# A nanobody against a DUF1048 protein

The starting design was a 125-residue nanobody that lay against a largely helical target, a DUF1048 domain-containing protein from Lactobacillaceae, with CDR3 covering much of the site. Every structure and binding outcome here is a prediction from a modeled complex, with nothing measured. Residues are numbered sequentially along each chain, without an antibody numbering scheme.

Target sequence: MTDIKNSIHNMLADKKRYKQFLKDTQALPVPYAETVNALTKYIWNFAGSGAAMEVLEEVLHIFQESSVENVSVRQIVGEDPVEFAENIMAQYPEQLWLIKYRNRLRQKVAEAEKL

Starting nanobody: QVQLVESGGGVVQPGRSLRLSCAASGSTSSINAMGWYRQAPGKQRELVASISSVGGPTNYADSVKGRFTISRDNSKNTMYLQMNSLKPEDTAVYYCYAFRMEPGDDSPGELYDYWGQGTQVTVSS

Predicted starting complex, target first:
Amino acid sequence: MTDIKNSIHNMLADKKRYKQFLKDTQALPVPYAETVNALTKYIWNFAGSGAAMEVLEEVLHIFQESSVENVSVRQIVGEDPVEFAENIMAQYPEQLWLIKYRNRLRQKVAEAEKL
Amino acid sequence: QVQLVESGGGVVQPGRSLRLSCAASGSTSSINAMGWYRQAPGKQRELVASISSVGGPTNYADSVKGRFTISRDNSKNTMYLQMNSLKPEDTAVYYCYAFRMEPGDDSPGELYDYWGQGTQVTVSS
Repeated sequence: MTDIKNSIHNMLADKKRYKQFLKDTQALPVPYAETVNALTKYIWNFAGSGAAMEVLEEVLHIFQESSVENVSVRQIVGEDPVEFAENIMAQYPEQLWLIKYRNRLRQKVAEAEKL
Repeated sequence: QVQLVESGGGVVQPGRSLRLSCAASGSTSSINAMGWYRQAPGKQRELVASISSVGGPTNYADSVKGRFTISRDNSKNTMYLQMNSLKPEDTAVYYCYAFRMEPGDDSPGELYDYWGQGTQVTVSS
């Protein structure tokens, strides 16, 4: 009989979500897994803690489907993996601080011009 | 590193209320989620309530839904558990818990767990 106290039900929902993401990433063939790891590190810099998970899950989904269809990493990300990542992040404006970073830069330069 | 210190436990009669506090210190901006666990004598530690650090959902064990409320005051780096309508079944040591994720480049990311020392709650007539 399964011990219910040792089930994933006793784990915080955010921890379960992240553990599943890591497990699924590791199950990808190596070139895809390494690319998802690099994208995760990049994207993590733009989201507040916890908010990045929707973006990261979308990235994982793309690579899962593409690996099954034998679409190469280069075909997925194109010439610029930064552009790839940012195009996905743009679809989740409520979870990302990208617009805030852009506006902060515009504001800071405008302020500096007045000195 | 994160340090967690619980307070607010005690002995109360059934039907009364207590509020537990968990003060967090250290690298608290990196915490992804926090929660309360409890352990009754002779039982395994169980999750009671959890809260995301960035306004994600709160979650509750079925046995406490409608009676307990988890909240967080980020200006004080403090998490609370408001426990209303306490029952003898709620008697346990209550532990503050925090969870942190760290992404990796060359390998999968890592998970870090942090625990407080616990505070005793006793509900008896």

In CDR3, Tyr97, Phe99, Leu111 and Asp113 gathered around target Lys15, with Asp113 forming a salt bridge to it. Met101 and Pro103 rested on target Trp44, and Pro108 reached target Gln26. CDR1 and CDR2 met target Asp14, Ser49 and Gly50, while framework Tyr37 and Leu47 lay against target Leu12. Each step mutated the nanobody and was compared with the reference, the best design up to that point.

## CDR3 along the target's helices

Step 1 combined Tyr97Arg and Gly104Asp. Tyr97 had leaned on target Leu12 and hydrogen-bonded to Lys15, while Gly104 only grazed target Asn37 and Lys41. The pair was predicted to impair binding. No reliable pose emerged, so new contacts could not be read, but arginine may have been repelled by the lysine.

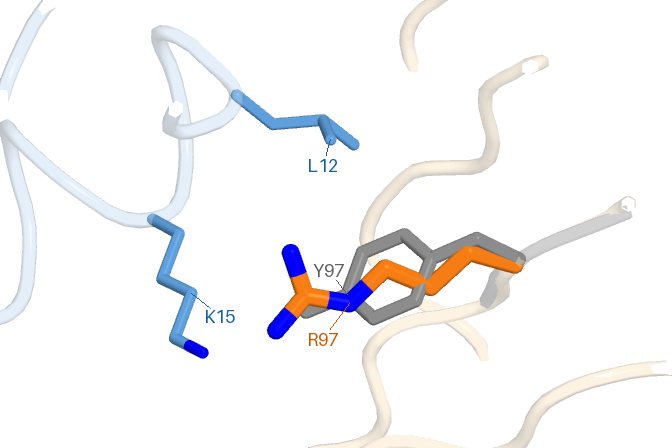
Tyr97Arg overlaid on the reference pose near target Leu12 and Lys15, with the old side chain gray, the new one orange and target residues blue. Dashes in these pictures mark polar contacts in a single prediction; the description keeps to bonds found in a majority of the models.

Step 2 made Asp106Gly and Gly109Ser. Asp106 had no lasting partner, and Gly109 brushed target Tyr18 and Leu22. The variant was predicted to bind worse, and its placement was uncertain. Such sparse contacts do not explain the loss, though moving a glycine can change a loop's shape.

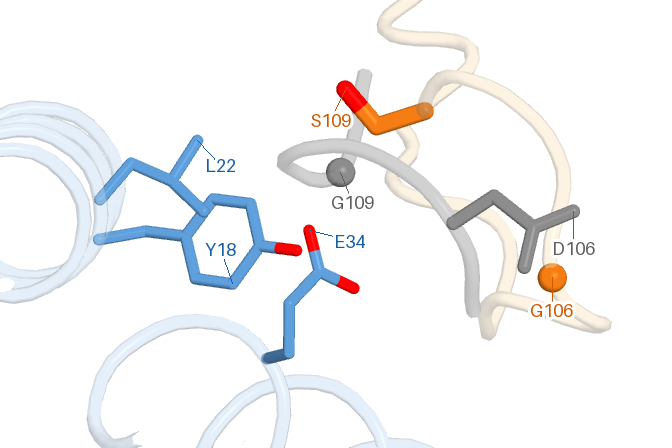
Gly109Ser and Asp106Gly overlaid on the reference pose, with target Tyr18, Leu22 and Glu34.

Val54Ile, Glu102Asp and Pro103Phe came together in step 3. Val54 had touched target Gly50, Glu102 had skimmed Tyr18, and Pro103 had nestled against Thr40, Lys41 and Trp44. Predicted affinity was lower, with no settled pose. Exchanging the compact, rigid proline for a large ring may have disturbed the loop's fit.

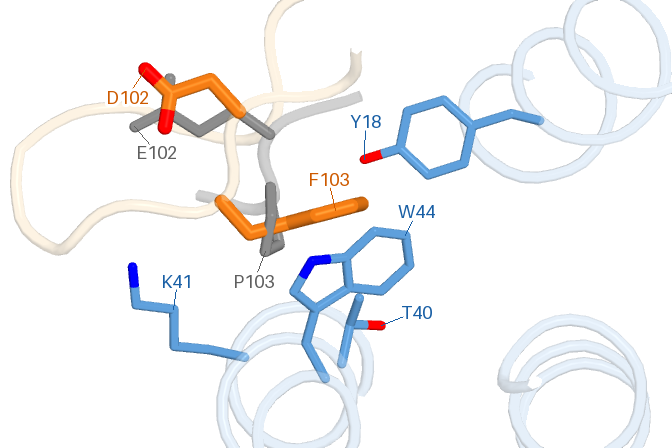
Pro103Phe and Glu102Asp overlaid on the reference pose, with target Tyr18, Thr40, Lys41 and Trp44.

Step 4 brought Tyr97Lys, Gly104Met and Leu111Ile. Besides Tyr97 at target Lys15 and the lightly engaged Gly104, this involved a leucine lying across target Lys15, Tyr18 and Lys19. The predicted effect was negative. The binding mode was unclear, but a positive charge again faced Lys15 in place of the tyrosine.

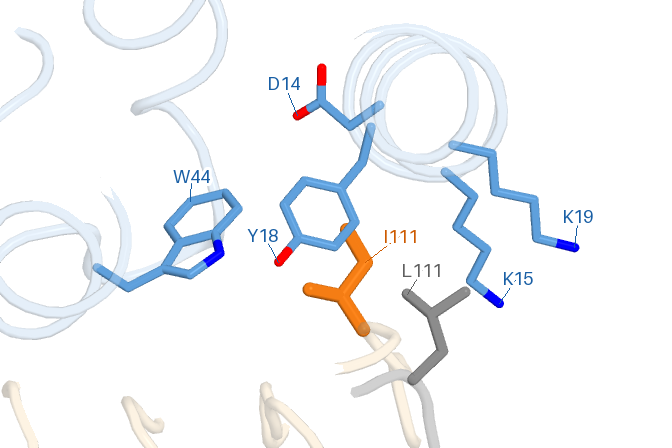
Leu111Ile with target Asp14, Lys15, Tyr18, Lys19 and Trp44.

Step 5 paired Tyr97Asp, at the hydrogen bond to target Lys15, with Met101Tyr, where methionine had lain against target Tyr18 and Trp44. It was predicted to bind worse and could not be placed reliably. Aspartate might have complemented the lysine, so the tyrosine's reach and ring may have mattered beyond charge, unless the cost came from position 101.

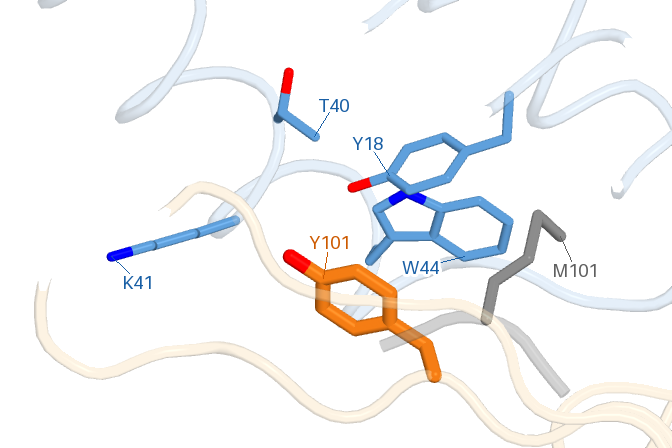
Met101Tyr with target Tyr18, Thr40, Lys41 and Trp44.

## CDR1, CDR2 and the CDR3 tip

Step 6 introduced Ser50Trp and Asn59Trp in CDR2. The serine had sat against target Leu12, and the asparagine had just reached Ala13. These mutations were predicted to impair binding, and the pose was unresolved. Tryptophan can cover a leucine well, but there was probably too little room for these rings.

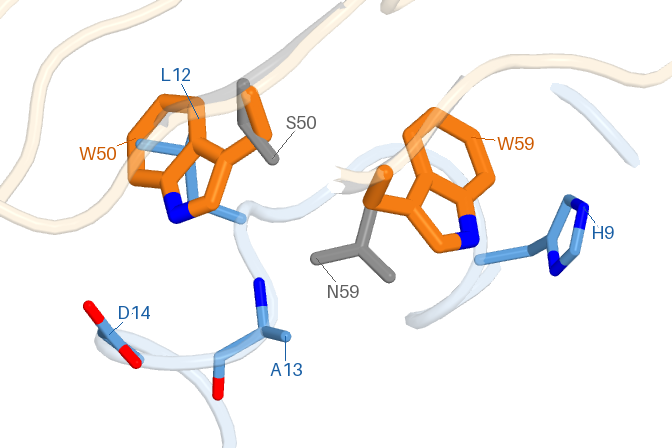
Ser50Trp and Asn59Trp overlaid on the reference pose, with target His9, Leu12, Ala13 and Asp14.

In step 7, Ser53Thr altered a hydrogen-bond partner of target Ser49, and Ser107Leu replaced a residue in glancing contact with target Asn37. Predicted affinity fell, without a dependable pose. Threonine keeps a hydroxyl, so the bulky leucine beside a polar residue was perhaps the likelier cause.

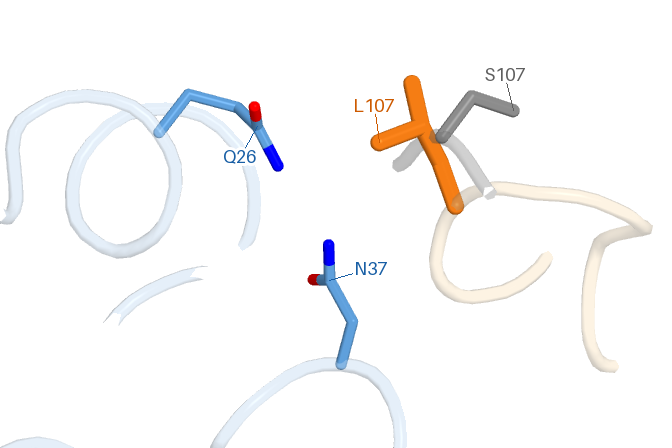
Ser107Leu with target Gln26 and Asn37.

Step 8 tried Ala33Met, Asp105Asn and Ser107Tyr. The nanobody's Ala33 had rested on target Asp14, Asp105 on Lys41, and Ser107 faintly on Asn37. This design was predicted to bind worse, and its orientation remained uncertain. Crowding at the small residues, or losing a negative charge near the lysine, could each have contributed.

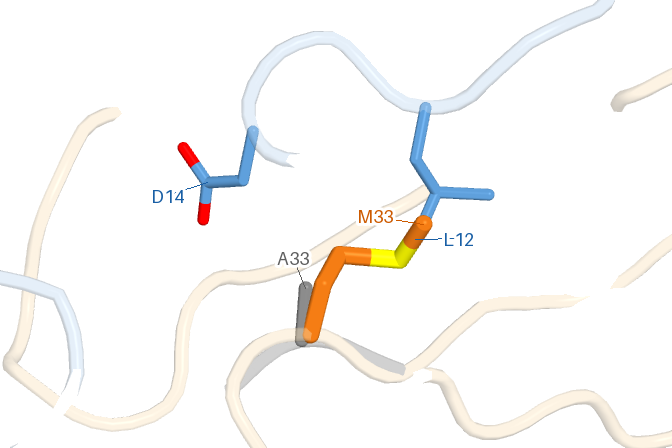
Ala33Met overlaid on the reference pose, with target Leu12 and Asp14.

## Around target Tyr18 and Trp44

Step 9 made Met101Phe and Pro103Phe, replacing the residues that shared target Trp44. The predicted effect was negative, and no clear arrangement was found. Although the target offered aromatic partners, stiff rings may have fitted less well than a pliable methionine and a compact proline.

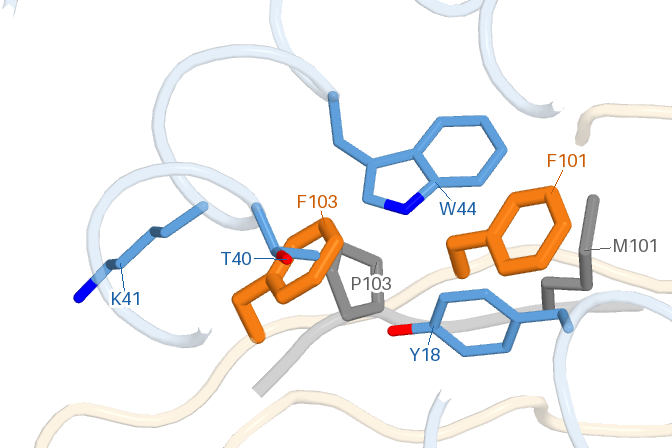
Pro103Phe and Met101Phe with target Tyr18, Thr40, Lys41 and Trp44.

Step 10 joined Ser50Tyr, Met101Phe and Gly109Lys, at positions facing target Leu12, the Tyr18 and Trp44 rings, and the edge of Tyr18 and Leu22, respectively. Predicted affinity was far lower. With no trustworthy pose, added bulk at several close approaches was only a plausible explanation.

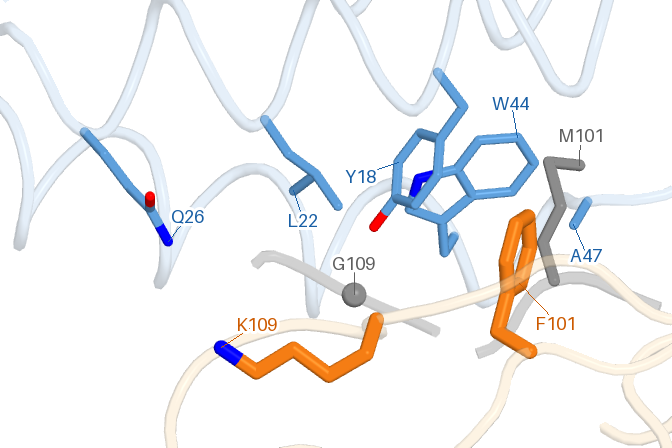
Met101Phe and Gly109Lys with target Tyr18, Leu22, Gln26, Trp44 and Ala47.

Asn32Asp, Glu102Tyr and Pro103Glu made up step 11. Asn32 had lightly met target Asp14, Trp44, Ser49 and Gly50, Glu102 had skimmed Tyr18, and Pro103 had sat against Thr40, Lys41 and Trp44. The variant was predicted to bind much worse and found no definite position. Losing the proline and putting an acid near Asp14 were both possible liabilities.

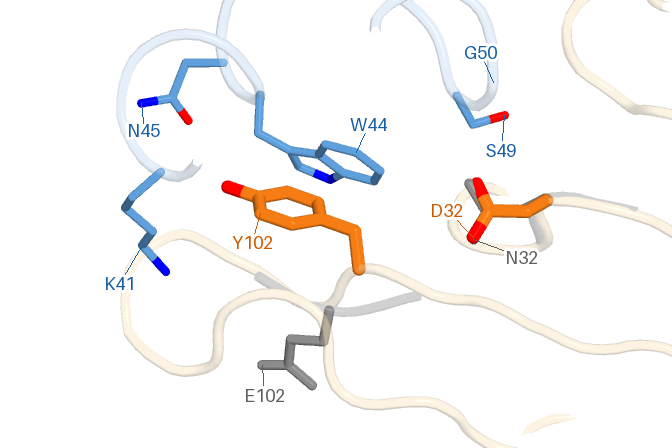
Glu102Tyr and Asn32Asp overlaid on the reference pose, with target Lys41, Trp44, Asn45, Ser49 and Gly50.

## Around target Lys15

Step 12 combined Ile31Lys with Tyr97Arg. Ile31 had hydrogen-bonded through its backbone to target Ser49, and Tyr97 had engaged Leu12 and Lys15. The pair was predicted to impair binding severely, leaving the pose in doubt. A backbone bond can survive a side-chain change, so suspicion fell more on the arginine.

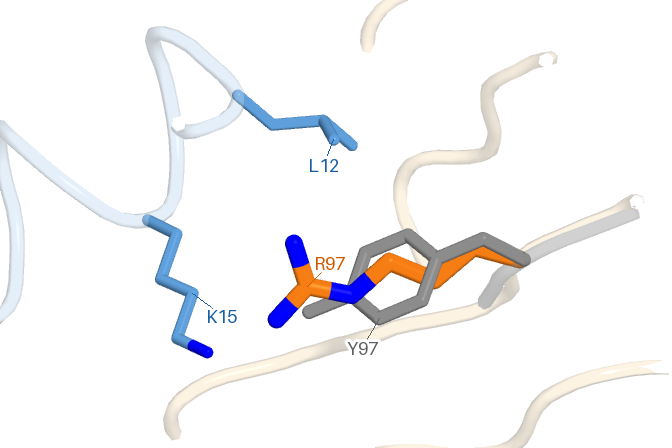
Tyr97Arg overlaid on the reference pose, with target Leu12 and Lys15.

Step 13 made Phe99Glu, Gly104Thr and Gly109Arg. Phe99 had lain against target Lys15, while the glycines had only marginal contacts. The predicted effect was strongly negative, and the complex was poorly defined. The variant had given up both a ring against the lysine and the backbone freedom of glycine, and either might have mattered.

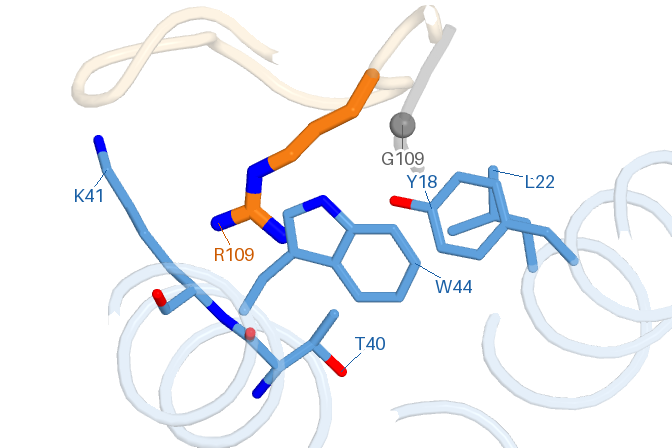
Gly109Arg with target Tyr18, Leu22, Thr40, Lys41 and Trp44.

Step 14 paired Phe99Tyr with Leu111Val. Both old residues had rested on target Lys15, with Leu111 also spanning Tyr18 and Lys19. The variant was predicted to bind better and became the reference. Tyr99 kept the Lys15 contact, leaned on target Met11 and hydrogen-bonded to its backbone, while Val111 retained the leucine's partners.

The pose also shifted. The nanobody's Ala33 moved from target Asp14 to Met11, Glu102 gained a backbone hydrogen bond to target Tyr18, and framework Tyr37 let go of target Asn10 and Leu12. Adding a hydroxyl while keeping the ring plausibly anchored this arrangement, though the smaller valine may also have helped it settle.

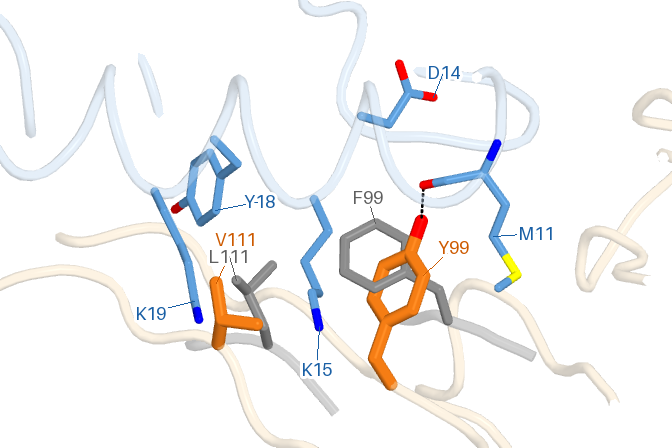
Leu111Val and Phe99Tyr with target Met11, Asp14, Lys15, Tyr18 and Lys19.

Step 15 applied Tyr97Leu and Glu102Asp to that reference, in which Tyr97 hydrogen-bonded to target Lys15 and the Glu102 backbone to Tyr18. Predicted affinity dropped sharply, and no convincing pose remained. Leucine could not supply the tyrosine's hydrogen bond, which seemed the likelier loss.

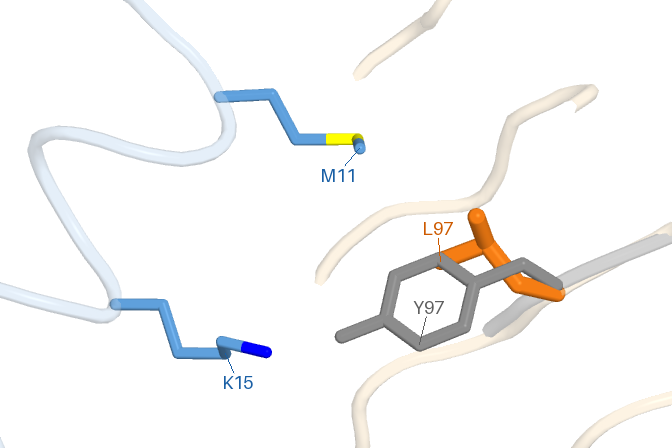
Tyr97Leu overlaid on the reference pose, with target Met11 and Lys15.

## The CDR3 tip and outlying positions

Step 16 combined Glu102Asp, at the backbone bond to target Tyr18, with Ser107Gly, where serine now had no stable partner. The pair was predicted to improve binding, and both mutations were carried forward. Asp102 kept the bond and Gly107 grazed target Asn37, while Pro103 lost contact with target Thr40 and Asp105 with Lys41. These contacts did not explain the gain, although glycine may have eased the loop's turn. Since Asp102 was tolerated here, Tyr97Leu looked more responsible for the preceding result.

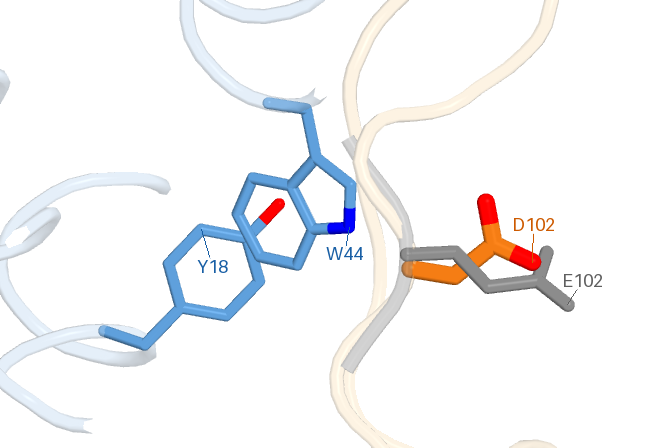
Glu102Asp with target Tyr18 and Trp44.

Step 17 tried Met101Arg and Gly109Gln. Met101 now touched target Asp14, Tyr18 and Trp44, and Gly109 still brushed Tyr18 and Leu22. The design was predicted to bind far worse and lacked a reliable pose. Arginine might have paired with Asp14, but burying its charge among the rings, or crowding position 109, probably cost more.

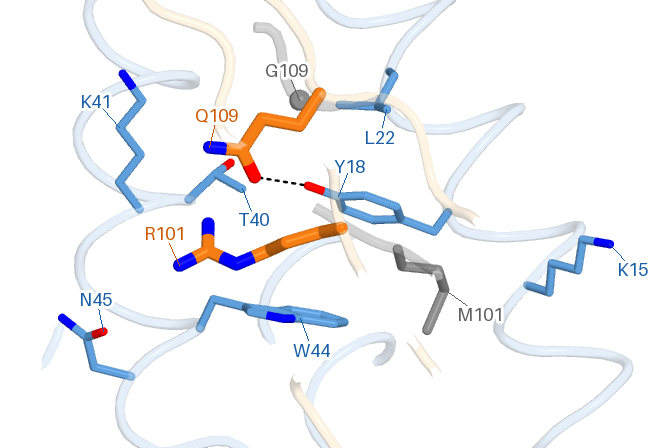
Met101Arg and Gly109Gln with target Lys15, Tyr18, Leu22, Thr40, Lys41, Trp44 and Asn45.

Step 18 made Thr58Pro and Pro103Leu. Thr58 had no regular contact, whereas Pro103 rested on target Trp44. The predicted effect was markedly negative, with the placement unresolved. Leucine is also nonpolar, so proline's hold on the loop's shape may have been what was missed, though a new proline in CDR2 could have done its own harm.

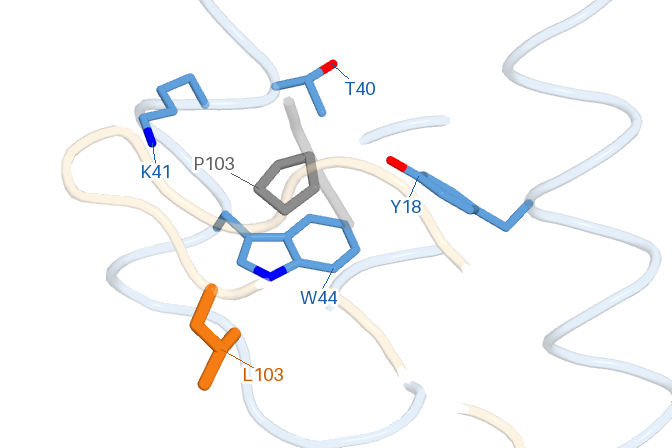
Pro103Leu overlaid on the reference pose, with target Tyr18, Thr40, Lys41 and Trp44.

Step 19 brought Asn32Ser, Ser52Pro and Pro108Phe. By then neither Asn32 nor Ser52 had a steady partner, and Pro108 touched target Gln26. Predicted affinity was higher, and this variant became the reference. Phe108 spread across target Thr25, Gln26, Ala33 and Asn37, and the backbones of Pro103 and Gly107 gained hydrogen bonds to target Lys41 and Asn37, respectively. Ser32 just reached target Ser49, while Pro52 stayed out of steady contact. The ring's broader coverage was the most plausible source of the gain, but it was not tested alone.

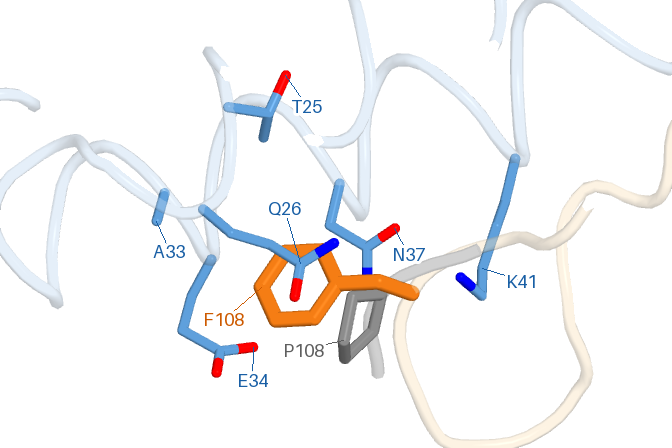
Pro108Phe with target Thr25, Gln26, Ala33, Glu34, Asn37 and Lys41.

## The resulting complex

The step 19 design was the best overall, carrying Asn32Ser, Ser52Pro, Phe99Tyr, Glu102Asp, Ser107Gly, Pro108Phe and Leu111Val. It was predicted to bind far better than the start, although confidence in its modeled interface was only moderate.

Final nanobody: QVQLVESGGGVVQPGRSLRLSCAASGSTSSISAMGWYRQAPGKQRELVASIPSVGGPTNYADSVKGRFTISRDNSKNTMYLQMNSLKPEDTAVYYCYAYRMDPGDDGFGEVYDYWGQGTQVTVSS

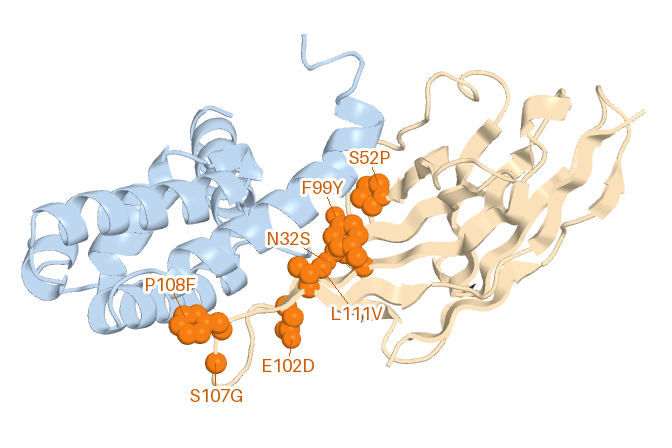
The whole final complex, with the target pale blue, the nanobody pale orange and side chains that differ from the start as orange spheres.

## What this target wants from a binder

Around target Met11 and Lys15, the predictions favored tyrosines at binder positions 97 and 99, offering rings for packing and hydroxyls for hydrogen bonds. Val111 covered target Lys15, Tyr18 and Lys19, and Asp113, never varied, held the salt bridge. Small residues at binder positions 33 and 50 lay against Met11.

At target Tyr18 and Trp44, they favored flexible, nonpolar Met101 and compact Pro103. Backbone hydrogen bonds from binder positions 102, 103 and 107 to target Tyr18, Lys41 and Asn37 suggested that loop shape mattered alongside side-chain chemistry. The target patch of Thr25, Gln26, Ala33 and Asn37 accommodated a broad aromatic residue at binder position 108.

The predictions disfavored designs that replaced Tyr97, Met101 or Pro103, put an acid at 99, enlarged Ser50 or Ser107, or gave side chains to Gly104 or Gly109. Because every step changed several residues at once, these preferences are inferences from recurring patterns and modeled contacts.